# Tuning a minibinder against a Corynebacterium DUF3806 protein

The target was a DUF3806 domain-containing protein from Corynebacterium.

Target sequence: MNTDNPADTQDIRPLTDEEQGWIDQNWQIASGQGMTKDTDSLTLGYQAARGKWELAPADDRPRAEHSVVGLGALIGQYICNFTDFEWGVRGEGSSAQWVLTNPDGEIIEPMQRMAELWSGSMKKTVGGYVDEVLEKYSGER

Starting binder: QDFDDDDDGFSLDDLKRTVISLVKVFLSSDLKKFRKEFIKKVKEANEEEVKKIFLIFADLFLNQ

Predicted starting complex, target first:
């Protein structure tokens, strides 16, 4: 899966306690909404949130990037829960990227994948994407 | 930006499928006949009707 982009050899650091806290809070909110039960629930919660975003009046609508980051963090944490991937941050400052890494050195960029799901450039449901990742990397739970 | 319902981002068909899935969550066991007829109406509904139904069920899901 390795990409040949300029950042693929950069150091990846663990999350800070504050960053992990944000991931956990984001997960707890989605879990309270019933989004985290299975990958069909991820799809349904995504579709409900996305549709509300599309239909919201302009002054009630957050920037799409905000939604992409939160939903990306959600599917990223879901992947971590069922694989040996863990969160990390690659790069520094304004170019920092939140990534998932595993002991084999594989990298997943869940916010970028969510951006592709959001734009429609990835021709999958959210749950379908996550199912494929789990099929490739977990084997067993 | 030209993300309309004809793009693969989020279409009217996505709204209809989402409403149908939400209906199955909220009208599951004791209302099967009503649920089936309601789903039929959603499939036949025009865009404005679907949007109204969607907002009701999406709010129920996201605020539970």
């Amino acid at each position: 899966m390795n990409t040949d982009n300029p950042a693929d050899t950069q150091d990846i650091r663990p999350l800070t306690d504050e960053e992990q806290g944000w991931i956990d809070q984001n997960w707890q909110i989605a879990s309270g909404q019933g989004m985290t039960k299975d990958t069909d629930s991820l799809t349904l919660g995504y579709q409900a949130a996305r549709g509300k975003w599309e239909l919201a009046p302009a002054d009630d609508r957050p920037r799409a990037e905000h939604s992409v980051v939160g939903l990306g963090a959600l599917i990223g944490q879901y992947i971590c829960n069922f694989t040996d991937f863990e969160w990390g941050v690659r790069g520094e400052g304004s170019s920092a990227q939140w990534v998932l890494t595993n002991p084999d050195g594989e990298i997943i960029e869940p916010m970028q994948r969510m951006a592709e799901l959001w734009s429609g450039s990835m021709k999958k449901t959210v749950g379908g994407y996550v199912d494929e990742v789990l099929e490739k990397y977990s084997g067993e739970r | 930006q030209d993300f309309d319902d004809d793009d693969d981002g989020f279409s009217l068909d996505d709204l209809k499928r989402t409403v149908i899935s939400l209906v199955k969550v909220f009208l599951s066991s004791d209302l099967k006949k009503f649920r089936k007829e309601f789903i039929k109406k959603v499939k036949e509904a025009n865009e404005e009707e679907v949007k109204k139904i969607f907002l009701i069920f999406a709010d129920l899901f996201l605020n539970q």

All structures and binding outcomes here were computed, and none was measured.

## 1. D14Q and Q64L

Binder Asp14, in helix 1, grazed target Gln47, while the C-terminal Gln64 lay against target Gln33 and hydrogen-bonded to its backbone. The variant was a poorer predicted binder than the start, which remained the running best. Gln14 made no steady contact, and Leu64 only brushed target Lys52. A leucine side chain cannot hydrogen-bond, which may have mattered, but either substitution could have been responsible.

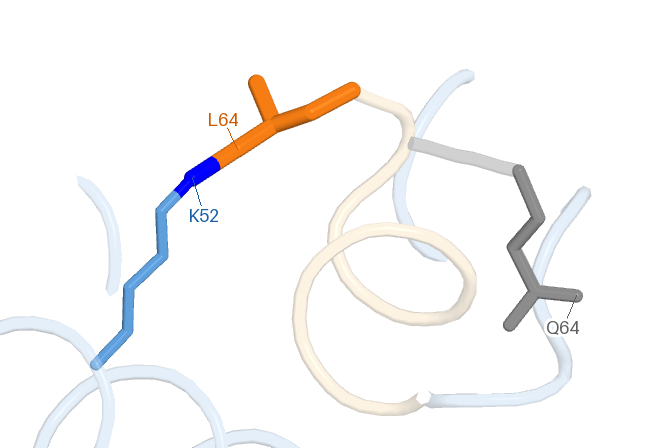
Q64L near target Lys52, with the old binder laid onto the new pose, the old side chain gray, the new one orange and target residues blue. The close-ups each come from a single predicted structure, whose polar contacts are dashed; the text follows the consensus of the predictions, so the two can differ.

## 2. F61W and Q64G

Phe61, in binder helix 3, rested on target Met35, Leu44 and Gly45, and Gln64 held target Gln33. The pair was predicted to diminish binding and was dropped. Trp61 lost Met35, Gly64 had no steady contact, and binder Asp8 moved near the like charge of target Glu54. Any of these might have contributed.

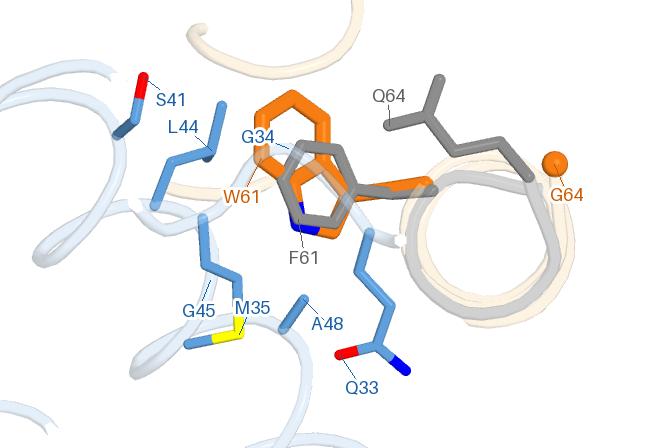
F61W and Q64G with target residues including Gln33, Met35, Leu44 and Gly45.

## 3. S21F

Ser21, in binder helix 1, sat against target Leu44. With phenylalanine there, the design was expected to be a much weaker binder and was discarded. No reliable pose emerged, so I could only infer that the ring was too bulky for the space.

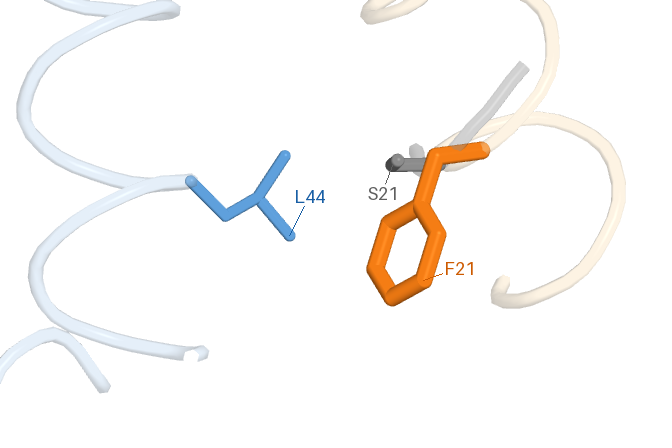
S21F beside target Leu44.

## 4. A58L

Ala58, in binder helix 3, touched target Ala48 and Lys52. Predicted binding was essentially unchanged, so alanine stayed. Leu58 met the same residues. Binder Phe61 gained contacts, but the salt bridge from binder Asp59 to target Lys52 was among the losses, suggesting an even trade.

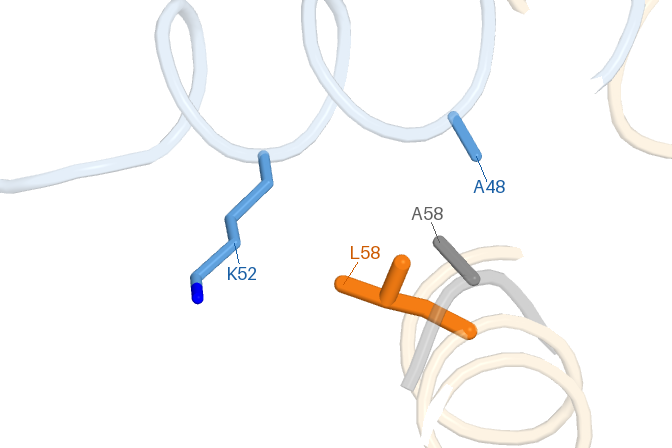
A58L with target Ala48 and Lys52.

## 5. F61Y

This substitution added a hydroxyl to the binder ring that covered target Met35, Leu44 and Gly45. The variant was neither a better nor a poorer predicted binder and was not kept. Tyr61 retained only Leu44, so the other contacts seemed dispensable.

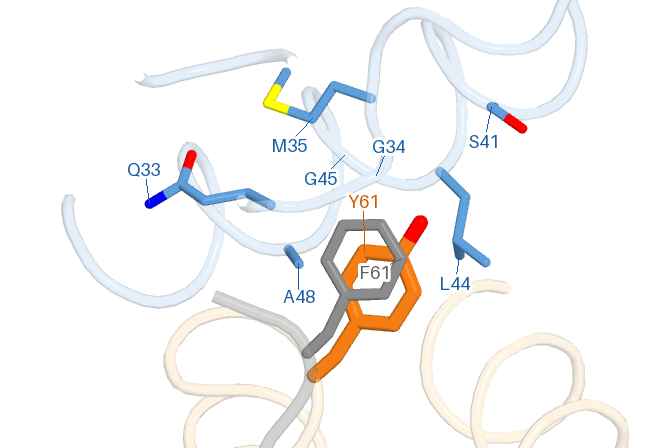
F61Y with target residues including Met35, Leu44 and Gly45.

## 6. G9H

Gly9, in the binder's N-terminal loop, skimmed target Arg50, Trp118, Ser119 and Gly120. Histidine left predicted binding about level and was not adopted. His9 lay against Arg50 and hydrogen-bonded to both it and the Trp118 backbone. Such bonds compete with water, which may explain the lack of gain, and binder Asp8 also lost its salt bridge to target Lys123.

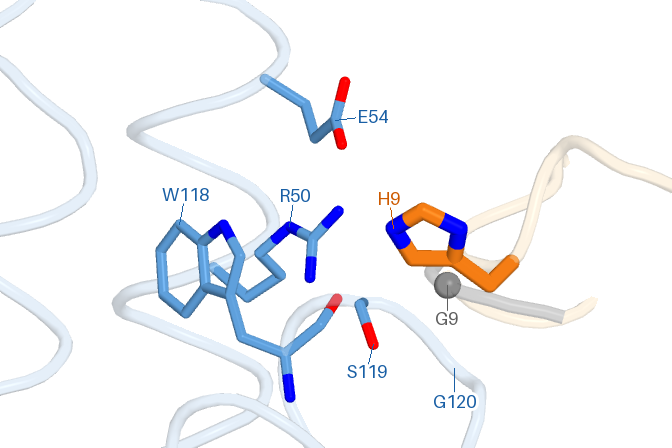
G9H with target Arg50, Glu54, Trp118, Ser119 and Gly120.

## 7. F61W

Here tryptophan alone replaced binder Phe61, the neighbor of target Met35, Leu44 and Gly45. The design was expected to bind about as well as the running best, which stood. Trp61 exchanged Met35 for target Gly34. The site apparently accepted several aromatics, pointing to Q64G as the likelier liability in variant 2.

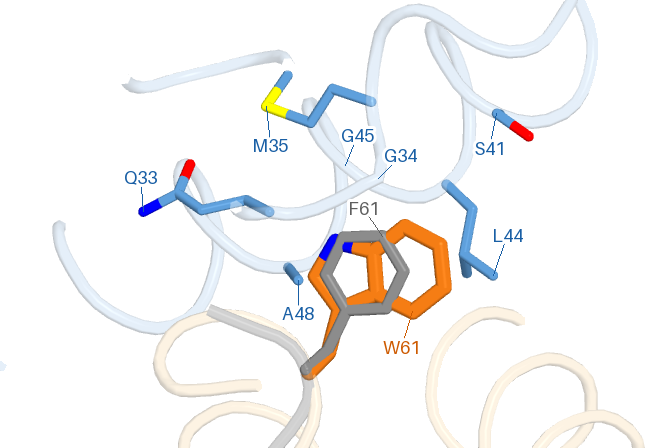
F61W with target residues including Gly34, Met35, Leu44 and Gly45.

## 8. V25E

Val25, in binder helix 1, had only glancing contact with target Leu44. Glutamate made no real difference to predicted binding, and valine remained. Glu25 formed a salt bridge with target Lys37, while the one from binder Asp8 to target Lys123 disappeared. That bridge had also vanished in other neutral variants, so peripheral charge pairs probably counted for little.

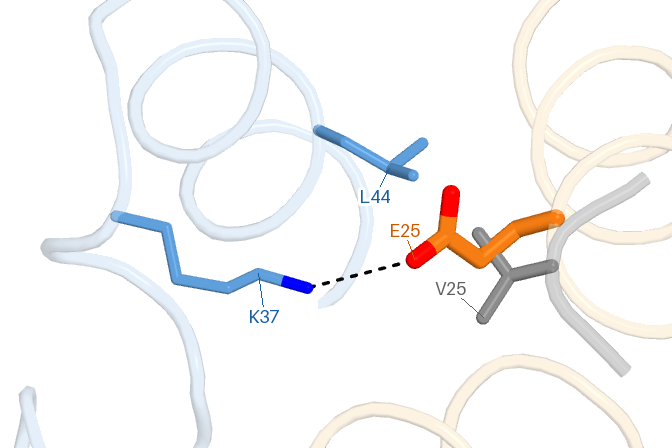
V25E with target Lys37 and Leu44.

## 9. L62F

Leu62, in binder helix 3, lay on target Ala48, Ala49 and Lys52, and its backbone hydrogen-bonded to target Gln33. Phenylalanine was predicted to boost binding greatly, and this variant became the running best. Phe62 preserved those interactions and also pressed against Gln33. The small target alanines probably left room for a broad ring to cover them, flanked by the aliphatic parts of Lys52 and Gln33.

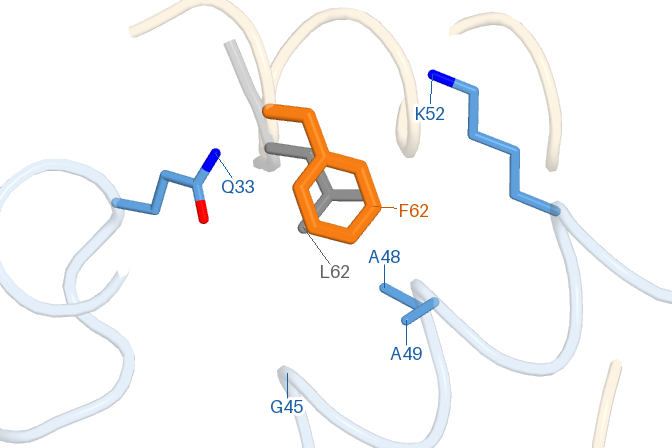
L62F with target Gln33, Gly45, Ala48, Ala49 and Lys52.

## 10. Q1S and D2T

At the binder's N-terminus, Gln1 brushed target Arg61, and Asp2 had no steady partner. The variant was a better predicted binder, and both substitutions joined L62F in the running best. Ser1 made no lasting contact, while Thr2 lightly touched target Glu54 and Leu55. Removing a negative charge near Glu54 may have helped, but neither substitution was tested alone.

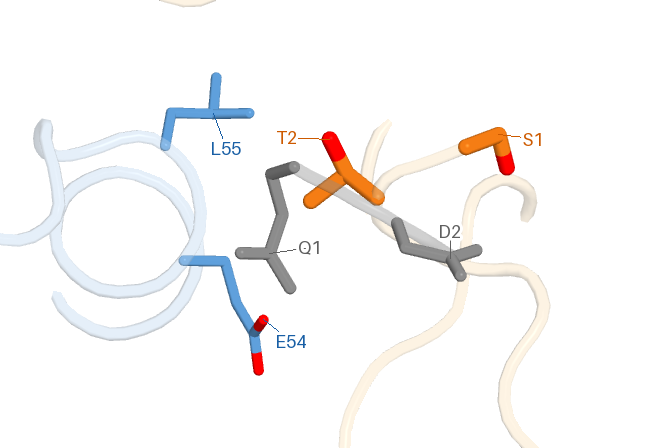
Q1S and D2T near target Glu54 and Leu55, with the old binder laid onto the new pose.

## 11. S21F and V25N

In the running best, binder Ser21 and Val25 both just reached target Leu44. Replacing them gave a far poorer predicted binder, so neither substitution was kept. As in variant 3, there was no trustworthy pose. Phe21 alone could plausibly account for that, leaving the effect of Asn25 unknown.

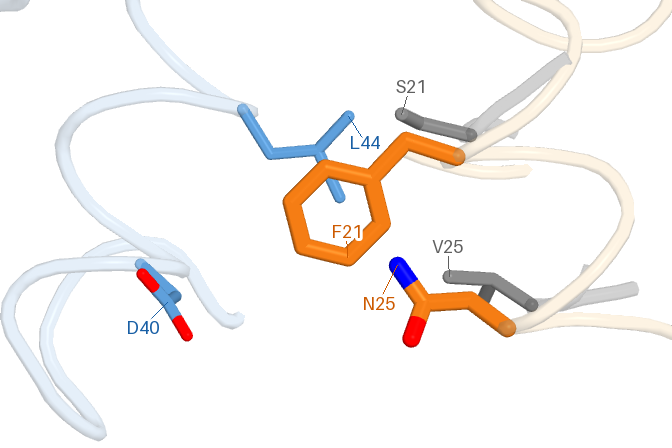
S21F and V25N with target Asp40 and Leu44.

## 12. G9V and V25N

Binder Gly9 lay loosely by target Arg50 and Trp118 to Gly120, and binder Val25 by target Leu44. This combination was expected to be a weaker binder and was set aside. Val9 settled on target Ser119, and Asn25 on Leu44. Branched valine may have strained the loop, or the polar amide may have suited leucine poorly; the two effects could not be separated.

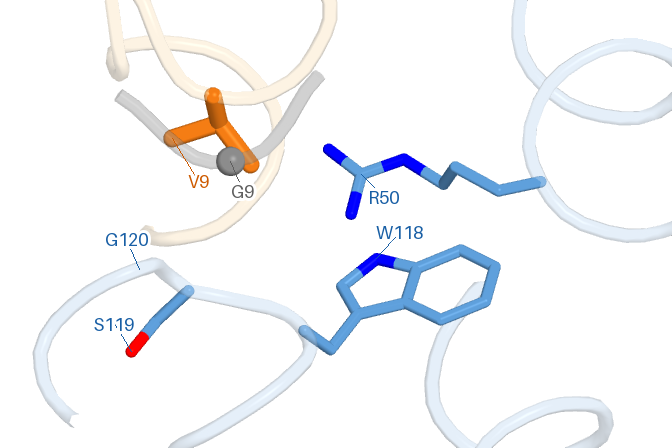
G9V with target Arg50, Trp118, Ser119 and Gly120.

## 13. D7E

Asp7, in the binder's N-terminal loop, grazed target Ser119. Predicted binding held roughly steady, and the running best stayed. Glu7 had no stable contact, as might be expected if it simply carried the same charge into solvent.

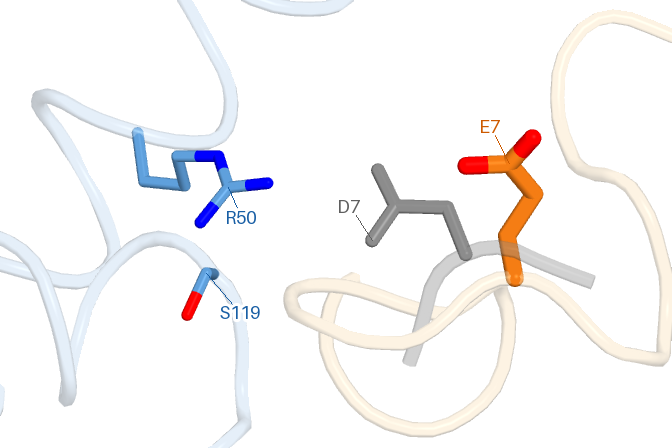
D7E near target Arg50 and Ser119.

## 14. D6Y and D7E

Binder Asp6 had no steady target contact, and Asp7 only skimmed target Ser119. Together the substitutions were predicted to diminish binding, and both were dropped. Neither new side chain engaged the target. Since D7E alone was neutral, Tyr6 was the likelier cause, though the contacts did not show why.

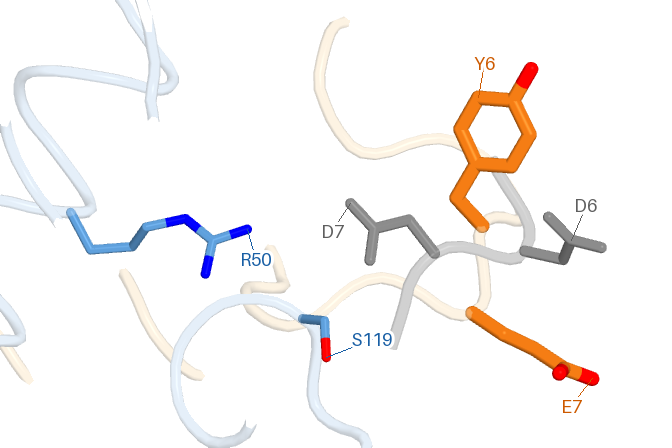
D6Y and D7E near target Arg50 and Ser119.

## 15. T2A and G9N

Binder Thr2 brushed target Glu54 and Leu55, while Gly9 skimmed target Arg50 and Trp118 to Gly120. The result was a poorer predicted binder and was not carried forward. Ala2 lost contact, and Asn9 leaned on target Ser119 and Gly120. Either change could have mattered, although no replacement for Gly9 had yet brought a gain.

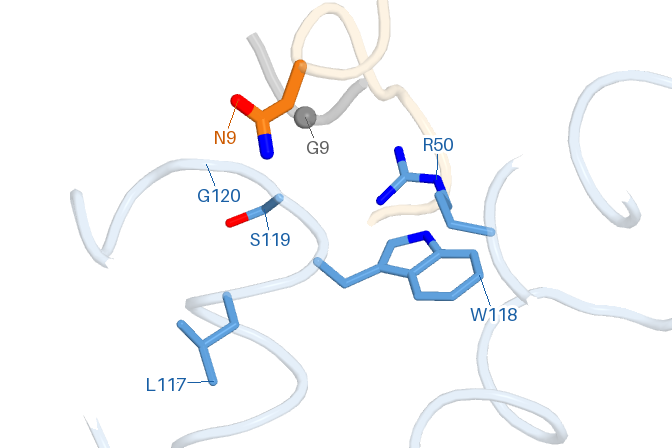
G9N with target Arg50 and Leu117 to Gly120.

## 16. F3Y and T18V

Phe3, in the binder's loop, rested on target Leu55, and Thr18, in helix 1, on target Gln47. This variant was expected to be a far weaker binder, so both original residues stayed. Tyr3 left the target, and although Val18 still met Gln47, binder Phe10 no longer did. Adding a hydroxyl beside leucine or removing one beside glutamine might each have unsettled the loop.

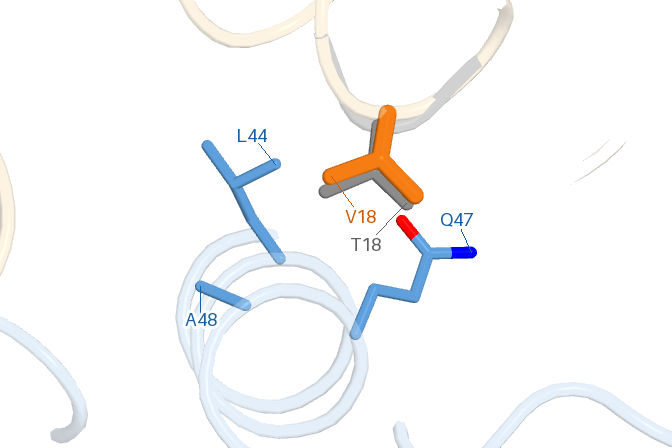
T18V with target Leu44, Gln47 and Ala48.

## 17. D14S

Binder Asp14 made only light contact with target Gln47. Serine was predicted to diminish binding sharply and was rejected. Ser14 had no steady contact, and binder Phe10 came away from target Gln47 and Arg50. Asp14 may therefore have helped position the loop carrying Phe10, which would also fit the decline with D14Q in variant 1.

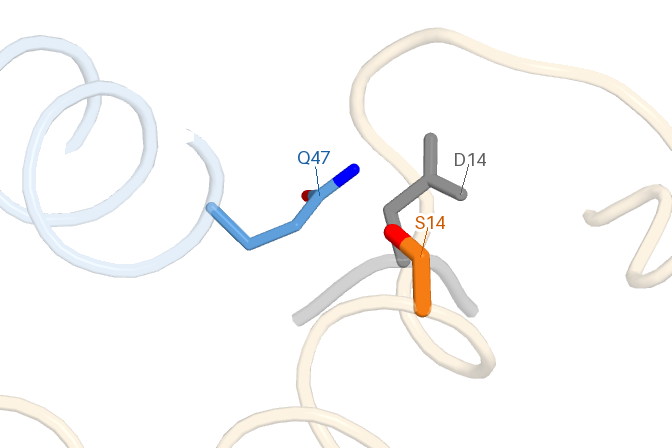
D14S near target Gln47.

## 18. L15Y and Q64N

Leu15, in binder helix 1, grazed target Gly51, and binder Gln64 hydrogen-bonded to the backbone of target Gln33. The variant was a much poorer predicted binder and was not kept. Tyr15 hydrogen-bonded to the Gly51 backbone and lay on target Gly51 and Leu55, while binder Phe3 picked up target Ala64, Glu65 and Ala115. The shorter Asn64 lost its hydrogen bond. That loss, or a loop displaced by tyrosine, may have outweighed the new contacts.

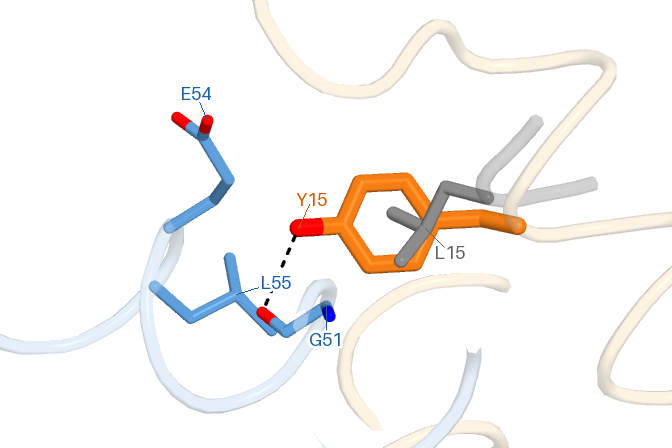
L15Y with target Gly51, Glu54 and Leu55.

## The best design and what the predictions favored

Variant 10, carrying Q1S, D2T and L62F, was the best overall. It was expected to be a much stronger binder than the start, and its interface was modelled with confidence.

Final binder: STFDDDDDGFSLDDLKRTVISLVKVFLSSDLKKFRKEFIKKVKEANEEEVKKIFLIFADLFFNQ

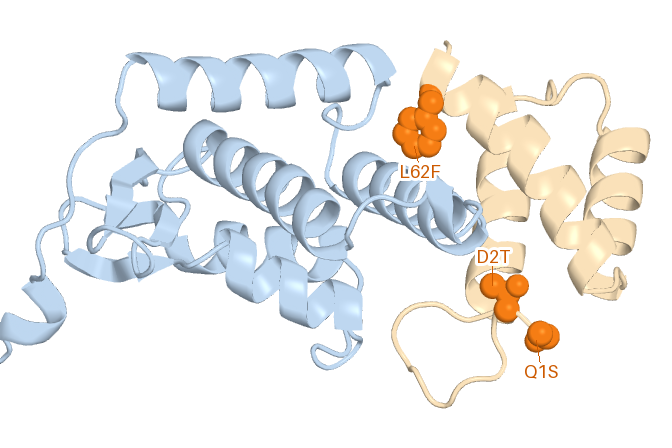
The final complex, with the target pale blue, the binder pale orange and the side chains changed from the start as orange spheres.

The predictions favored mostly nonpolar coverage of the target helix running from Leu44 to Leu55. In binder helix 3, that meant phenylalanine at 62 over target Ala48, Ala49 and Lys52, plus an aromatic at 61 beside target Leu44. Binder Phe54, never varied, spanned target Ala48 to Leu55, and binder Lys51 and Leu55 also met the target's Leu55.

From the binder's loop and helix 1, Phe3 covered target Leu55, Phe10 covered target Gln47, Arg50, Gly51 and Glu54, Thr18 met target Gln47, and Leu22 met target Leu44. The predictions also favored keeping binder Asp14 and, less certainly, Gln64 for its hydrogen bond to target Gln33, along with small, uncharged residues at binder positions 1 and 2, taken as a pair.

The clearest things to avoid were a bulky ring at binder position 21 and changes that loosened binder Phe10. Extra salt bridges or hydrogen bonds at the rim brought no predicted gain.